# Substitutions in a minibinder against primosomal protein N'

The target is the primosomal protein N' 3' DNA-binding domain-containing protein from Eubacteriales, possibly a single domain of it.

Target sequence: MLIKVQFLKEDKPSGREYTYRSDVPVKVGDKVQINSSAKGIVTEIDVPEEEVAAFADKVKSIVGLVEESETNKE

Starting binder sequence: SENENSEEEEERIRKILEKIYSLYKATKSKEEARRLYEEKFPGLSSEAAENFVERLESGFDLEELFVMFLQDAAQ

Predicted starting complex, target first:
Amino acid sequence: MLIKVQFLKEDKPSGREYTYRSDVPVKVGDKVQINSSAKGIVTEIDVPEEEVAAFADKVKSIVGLVEESETNKE
Amino acid sequence: SENENSEEEEERIRKILEKIYSLYKATKSKEEARRLYEEKFPGLSSEAAENFVERLESGFDLEELFVMFLQDAAQ
Repeated sequence: MLIKVQFLKEDKPSGREYTYRSDVPVKVGDKVQINSSAKGIVTEIDVPEEEVAAFADKVKSIVGLVEESETNKE
Repeated sequence: SENENSEEEEERIRKILEKIYSLYKATKSKEEARRLYEEKFPGLSSEAAENFVERLESGFDLEELFVMFLQDAAQ
């Protein structure tokens, strides 16, 4: 699935949206891990493949959803 | 149509981005990196140059920068 992501800079959305592939279900507003240090917010899902047709084989995949720190006890 | 040269064009782009990346690492200057970007890619917008320099400052590596450059150029 193709999605659009806006990178986080100091925990705030910043800059333009970039297109990534996602192997996992995500929704608009989800925080995702882009690489070992960079995170982003999903701004669009189900992006048409036509938008990246010229470089489709180079579109990178997200690492996955960002896990919130949860050392809860319940 | 002469789209067949995409691999050679990608190599040229990648080498130029390497130079800009190395310049930034050596000087830590976004302004110098932006000027080199604009010099090497005069057909791209000022927004594309700003986007690239922001990614450099954020610490993205060359592979990631290359893919984002392709998206900027496709605008």

All structures and binding effects described here are computed predictions, not experimental observations.

## Round 1: F60V/E64T/D72E

F60V/E64T/D72E is predicted to make the binder stick to the target much less tightly than the starting design, our first reference. In a binder loop, F60 lies against target F7 and A38, whereas the smaller valine reaches only F7. In helix 4, T64 keeps the hydrogen bond to target N35 and adds contact with F7, while E72 keeps the salt bridge to target R16 and the hydrogen bond to Y18 but stops packing against that ring. The polar links survive, so poorer packing may be responsible. The reference is unchanged.

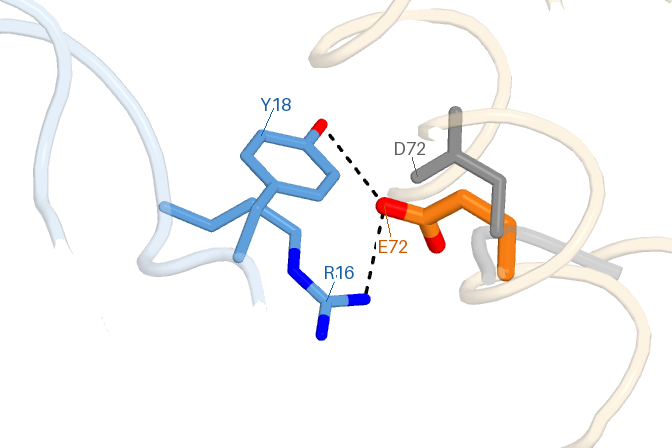
Binder D72E beside target R16 and Y18, with the old side chain in gray, the new one in orange and target residues in blue. Each close-up shows one of several predicted models, with close polar atoms joined by dashes; the description keeps to bonds found in a majority of the models.

## Round 2: S58A/E64D

After S58A/E64D, the binder is predicted to bind tighter. S58, in binder helix 3, has no steady partner, but alanine rests against target F7, a suitable neighbor for a methyl group. D64 holds the hydrogen bond to target N35 with a shorter side chain. Elsewhere, binder F60 gains contact with target I34, while binder E63 loses its salt bridge to target K60. Either substitution could account for the gain, and both enter the reference.

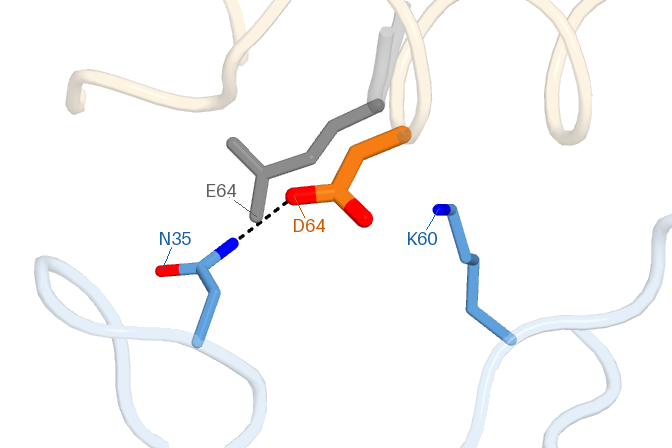
Binder E64D with target N35 and K60.

## Round 3: E38K/R55L/F60A

The binder with E38K/R55L/F60A is expected to bind less avidly than the reference. In helix 3, R55 lies against target F7 and Y18 and hydrogen bonds to the backbone of S14 and R16. Leucine preserves the packing but cannot make those bonds. Binder A60 retains target F7 and gives up I34 and A38, while binder position 38 has no lasting contact in either form. The lost contacts or the charge reversal could be responsible, and the variant is set aside.

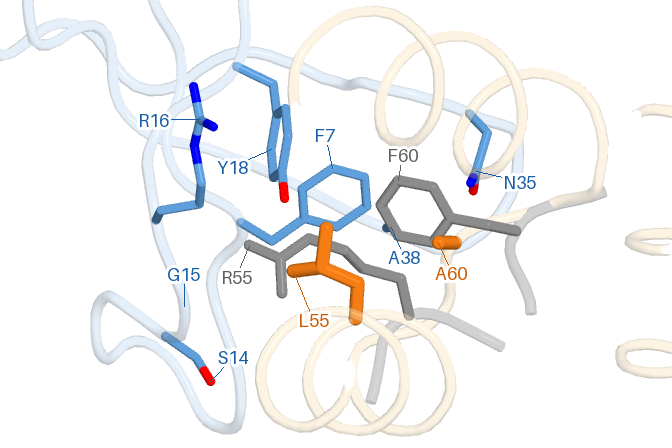
Binder R55L/F60A among target F7, S14, R16, Y18 and A38.

## Round 4: E4A/N5F/E11R

Put simply, E4A/N5F/E11R makes the modelled binder stick more tightly. None of the three original residues touches the target steadily. Afterward, A4 in the binder's N-terminal loop forms a hydrogen bond with target A54, backbone to backbone, while F5 and R11 remain without partners. Because that bond uses no side chain, the substitutions may act by changing how the loop sits. All three are carried forward.

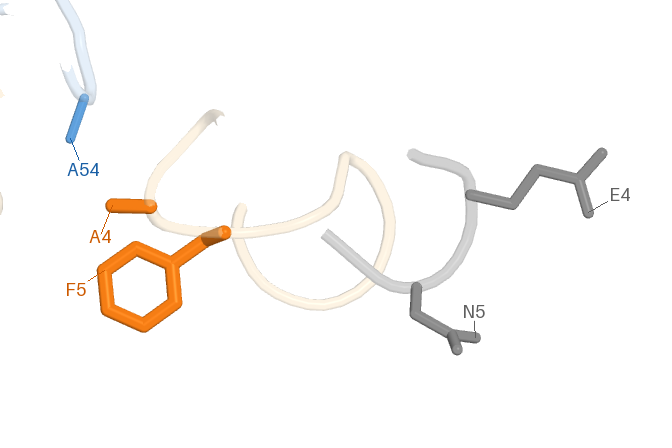
Binder E4A/N5F near target A54, with the old binder laid onto the new pose.

## Round 5: E8A/N51D/F60A

After E8A/N51D/F60A, predicted binding is much looser. Binder A60 again loses target I34 and A38. D51, in helix 3, keeps a hydrogen bond to the backbone of target R16 and adds one to Y18, and binder position 8 stays off the interface. Meanwhile, binder R55 loses its bond to target R16, and binder V67 leaves target K60. The new contacts apparently fail to offset the losses, so the reference stands.

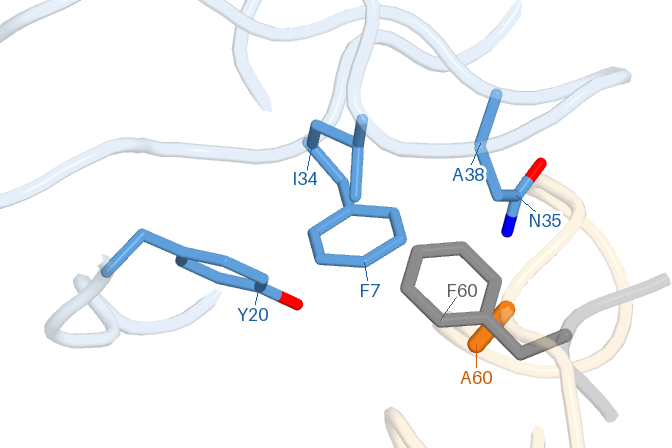
Binder F60A with target F7, I34 and A38.

## Round 6: L44I/R55L/F60A

With L44I/R55L/F60A, the binder is expected to bind about as avidly as the reference. Binder loop position 44 makes no steady contact before or after. L55 and A60 shed the same contacts as in round 3, but now binder N51 hydrogen bonds to target Y18, and binder E54 to target S14, which may compensate. Thus R55L/F60A is not always costly, although this variant is not adopted.

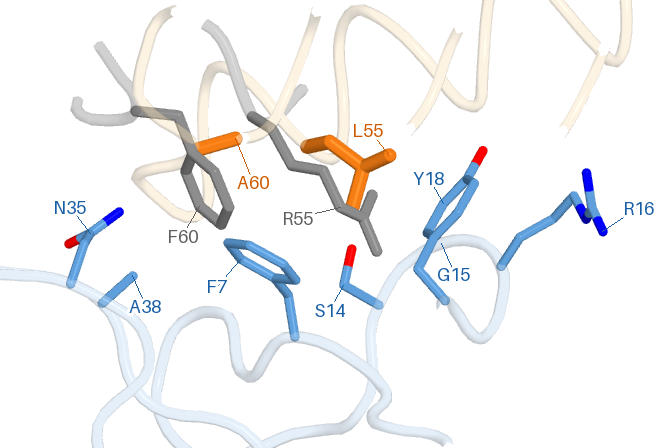
Binder R55L/F60A beside target F7, S14, R16, Y18 and A38.

## Round 7: E57H/D64L/A74M

E57H/D64L/A74M is predicted to make the binder stick far less tightly. In the reference, binder E57 forms a salt bridge with target K9, binder D64 bonds to target N35 and K60, and binder A74 grazes target F55. The variant cannot be placed reliably, so its contacts are unknown. Removing two carboxylates that face lysines is a plausible cause, and the substitutions are dropped.

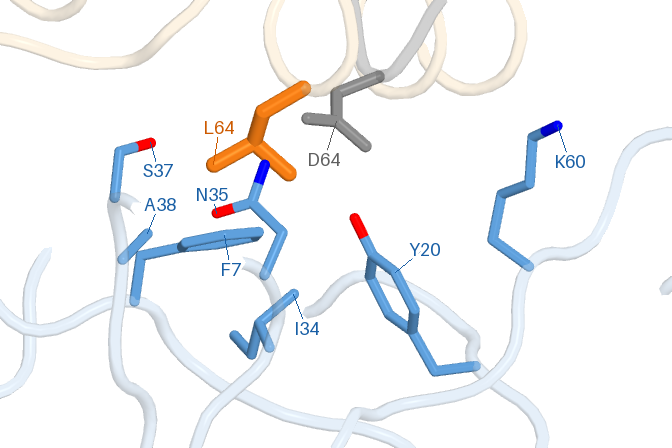
Binder D64L with target F7, Y20, N35 and K60.

## Round 8: R55L/F60A/M68G

After R55L/F60A/M68G, the binder is predicted to bind tighter. Binder L55 still covers target F7 and Y18, and binder A60 touches F7. In helix 4, replacing M68 with glycine nearly removes a contact with target Y18. Binder E54 gains contacts with target S14 and G15, and binder N51 with target R16.

Round 6 tests the same pair on the same reference without a gain, which points toward M68G, although L44I also differs. Removing methionine may let the binder settle differently around target Y18. All three substitutions join the reference.

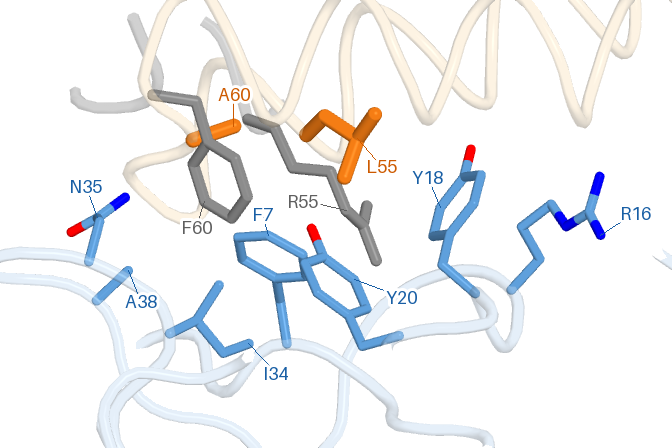
Binder R55L/F60A among target F7, R16, Y18, I34 and A38.

## Round 9: A4S/E10I/L70F

The A4S/E10I/L70F binder is expected to bind much less avidly than the reference. In helix 1, E10 forms a salt bridge with target K58; isoleucine touches that lysine but cannot pair with its charge. Binder S4 lacks the backbone bond to target A54. Binder F70 meets target F55 and K58, as leucine does, so the two lost polar links offer the most direct explanation. None of the three is kept.

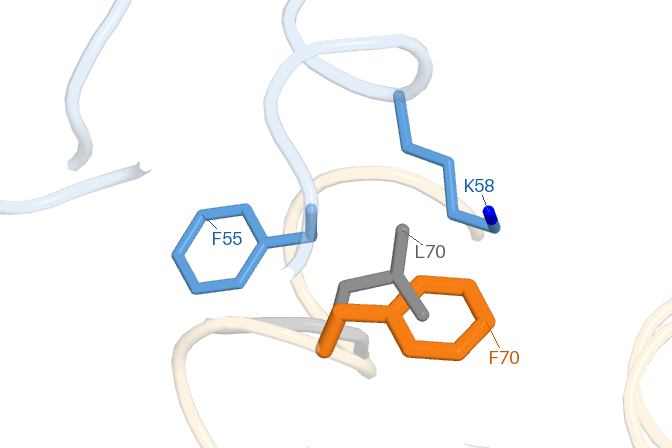
Binder L70F with target F55 and K58.

## Round 10: N3M/L70R/Q71E

In short, N3M/L70R/Q71E makes the modelled binder stick much less tightly. Binder R70 keeps target F55 but loses K58, perhaps because the positive charges repel. Binder E71 gains a salt bridge to target R16 and a further hydrogen bond to T19, yet leaves F55. Binder M3 reaches that ring, but neighboring A4 loses its bond to target A54. An added salt bridge evidently does not guarantee a gain, and the reference is retained.

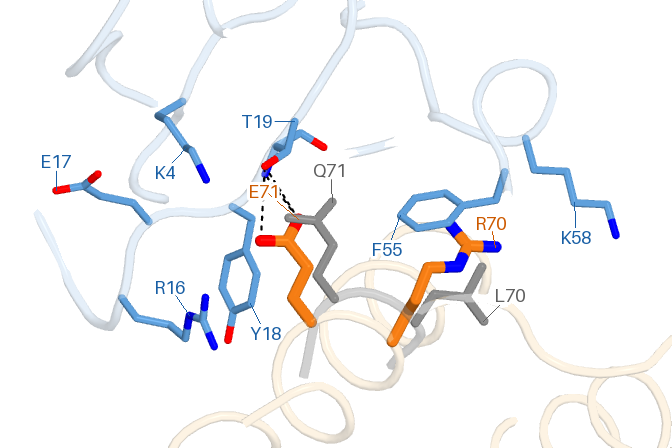
Binder L70R/Q71E with target R16, Y18, T19, F55 and K58.

## Round 11: L55E/D64G

After L55E/D64G, the binder is predicted to bind far more loosely, and no dependable model of the complex emerges. In the reference, binder L55 lies on target F7 and Y18, while binder D64 hydrogen bonds to target Y20 and N35 and pairs with K60. Glutamate would put a negative charge against aromatic rings, and glycine would erase the polar network and could destabilize helix 4. Either might explain the result; both are discarded.

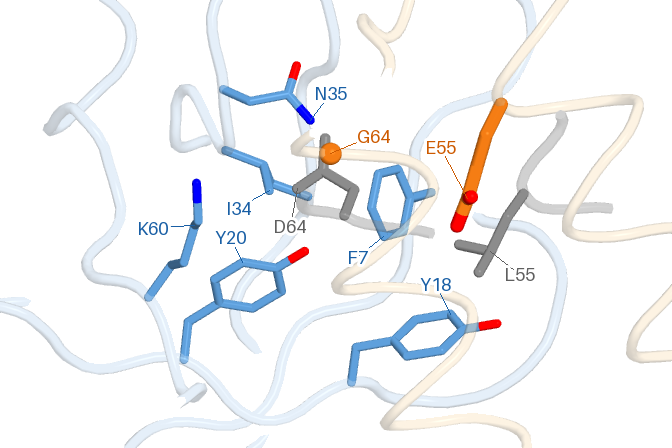
Binder L55E/D64G with target F7, Y18, Y20, N35 and K60.

## Round 12: E2Q/D61L/A74K

The binder carrying E2Q/D61L/A74K is expected to bind far less avidly than the reference. Its loop residue D61 touches target N35 and forms a salt bridge with K60, and leucine keeps only the first contact. Binder K74 gains packing on target F55 and a hydrogen bond to the backbone of E51, while binder position 2 remains peripheral. The missing salt bridge is the likeliest cause, though it is not tested alone. The reference stays.

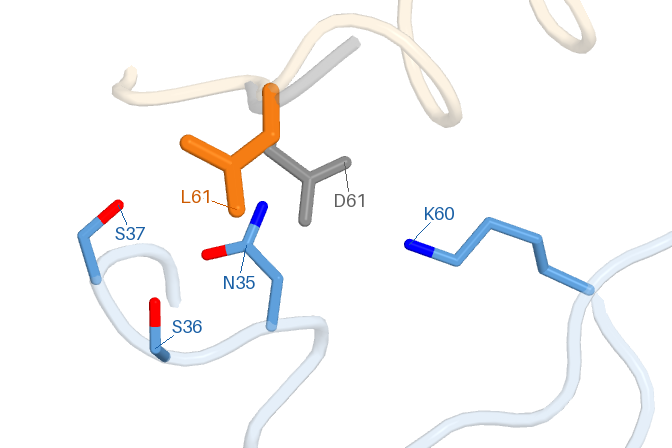
Binder D61L beside target N35, S36, S37 and K60.

## Round 13: E2N/E31K/S46E

E2N/E31K/S46E is predicted to leave the binder sticking about as tightly as before. Binder E2 only brushes target A54, and asparagine brushes A53 as well. Positions 31 and 46, in binder helices 2 and 3, have no steady target partner in either form, which probably explains why their charges can change. The substitutions are not carried forward.

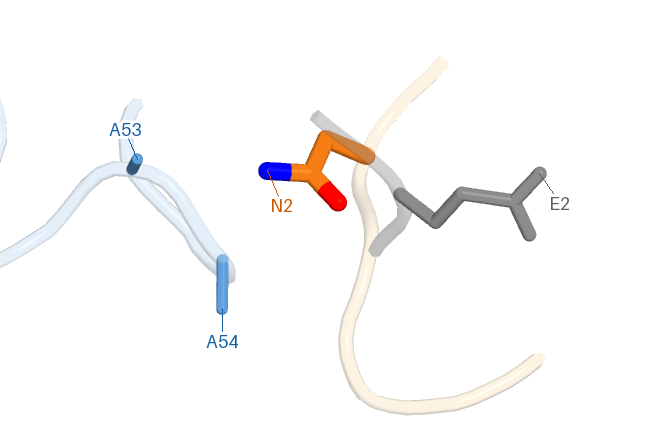
Binder E2N near target A53 and A54.

## Round 14: D61Q/F66Y/L70Y

After D61Q/F66Y/L70Y, computed binding is much looser. Binder Q61 exchanges the salt bridge with target K60 for a hydrogen bond to S36. In helix 4, Y66 loses the contact that phenylalanine makes with target K58, while Y70 retains both target F55 and K58. As in round 12, a large decline accompanies a neutral residue at binder position 61, suggesting that the charge matters, although the tyrosines may contribute. The variant is set aside.

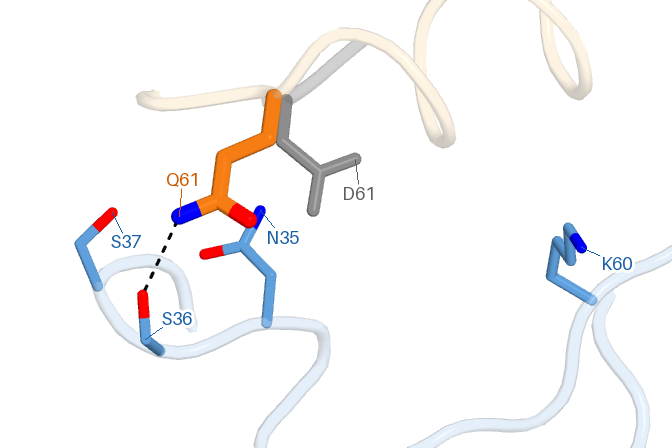
Binder D61Q with target N35, S36, S37 and K60.

## Round 15: G59V/E63W/D72E

With G59V/E63W/D72E, the binder is expected to bind much less avidly than the reference, which is kept. Beforehand, the backbone of binder G59 bonds to target N35, binder E63 lies against target K60, and binder D72 engages target R16 and Y18. The variant's placement is too uncertain to assign contacts. Valine may distort a loop that suits glycine, tryptophan removes a negative charge near a lysine, and D72E also features in the decline of round 1.

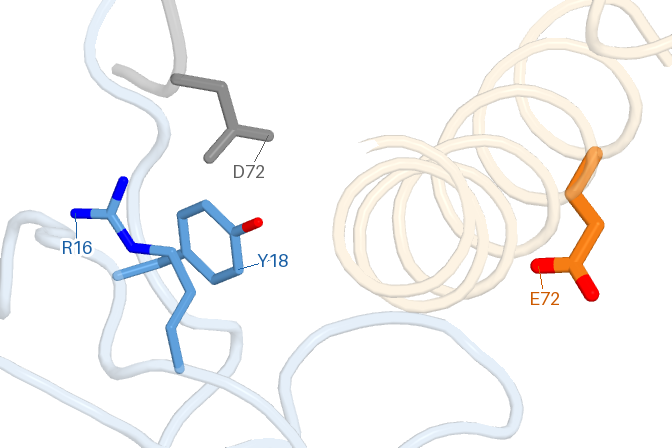
Binder D72E beside target R16 and Y18, with the variant laid onto the earlier design's pose.

## Round 16: V67W/Q71I/Q75D

Put simply, V67W/Q71I/Q75D makes the modelled binder stick far less tightly. Binder V67 touches only target K60, whereas tryptophan also reaches T19, Y20, V52, F55, K58 and V59. Binder D75 turns a glancing contact with target R16 into a salt bridge. However, binder I71 keeps only target Y18, losing F55 and the hydrogen bond to the T19 backbone. Binder A4, F66 and D72 lose contacts too, so the bulky tryptophan may displace other parts of the interface. Nothing is adopted.

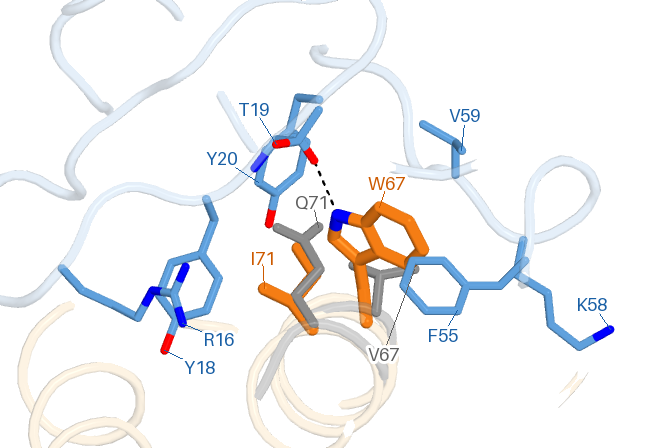
Binder V67W/Q71I among target Y18, T19, Y20, F55, K58 and V59.

## Round 17: S1M/E63Q/D64E

After S1M/E63Q/D64E, the binder is predicted to bind much more loosely. Binder E64 retains the bonds to target N35 and K60 but loses the hydrogen bond to Y20 and contact with F7. Binder Q63 stays against target K60 and adds a bond to the K58 backbone, while binder position 1 loses its faint contacts. Together with round 2, this suggests that the shorter aspartate fits position 64 better, though neither round isolates it. The reference is unchanged.

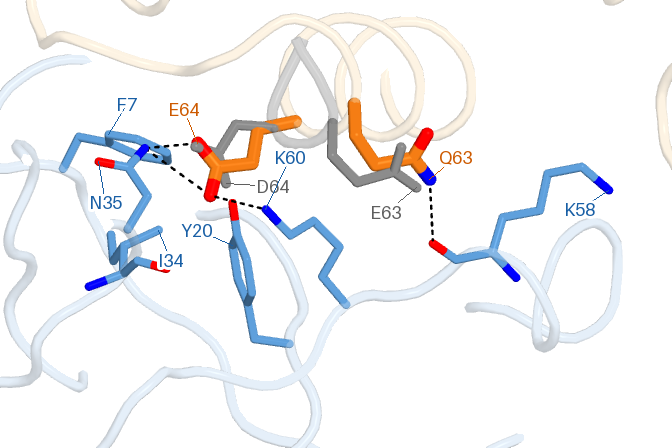
Binder E63Q/D64E with target F7, Y20, N35, K58 and K60.

## Round 18: E2N/N3P/S46D

The binder with E2N/N3P/S46D is expected to bind about as avidly as the reference. Binder positions 2 and 3 only skim target A54 before and after, and proline gives up a faint contact with target D57. Binder position 46 again has no steady partner. These side chains appear to contribute little, and the substitutions are not kept.

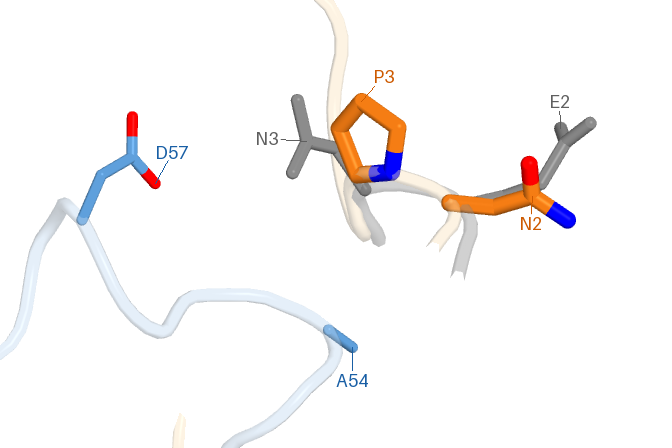
Binder E2N/N3P near target A54 and D57.

## The final design: E4A/N5F/E11R/R55L/S58A/F60A/E64D/M68G

The best design is the one from round 8, which includes the substitutions of rounds 2 and 4. It is predicted to bind far better than the starting design, and its interface is modelled with confidence.

Final binder sequence: SENAFSEEEERRIRKILEKIYSLYKATKSKEEARRLYEEKFPGLSSEAAENFVELLEAGADLEDLFVGFLQDAAQ

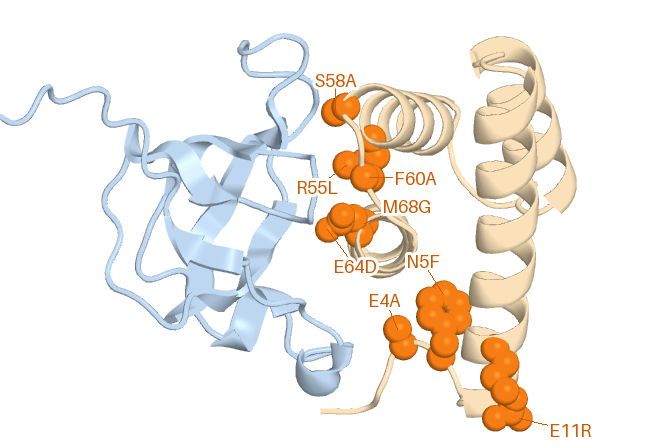
The whole final complex, with the target in pale blue, the binder in pale orange and side chains that differ from the start as orange spheres.

## What this target wants from a binder

The predictions favor acidic binder residues facing the target's basic ones: E10 at target K58, E54 and E57 at target K9, D61 and D64 at target K60, and D72 at target R16. Aspartate appears preferable to glutamate at binder position 64, where it also bonds to target Y20 and N35, and at 72, where it engages target Y18.

Around target F7 and Y18, they favor compact nonpolar side chains: binder L55, A58 and A60, in combination with G68. Along helix 4, F66, V67 and L70 cover target F55, K58 and K60. Hydrogen bonds involving the backbone complete the interface, linking binder A4, G59 and Q71 to target A54, N35 and T19, respectively.

The predictions disfavor variants that neutralize the paired acids, put glutamate at binder position 55, replace G59 or Q71, or place larger side chains at 63, 66, 67 or 70. Binder positions 31, 44 and 46 appear tolerant. Because every round combines substitutions, these preferences are inferences, but together they favor matched charges and a close fit over added bulk.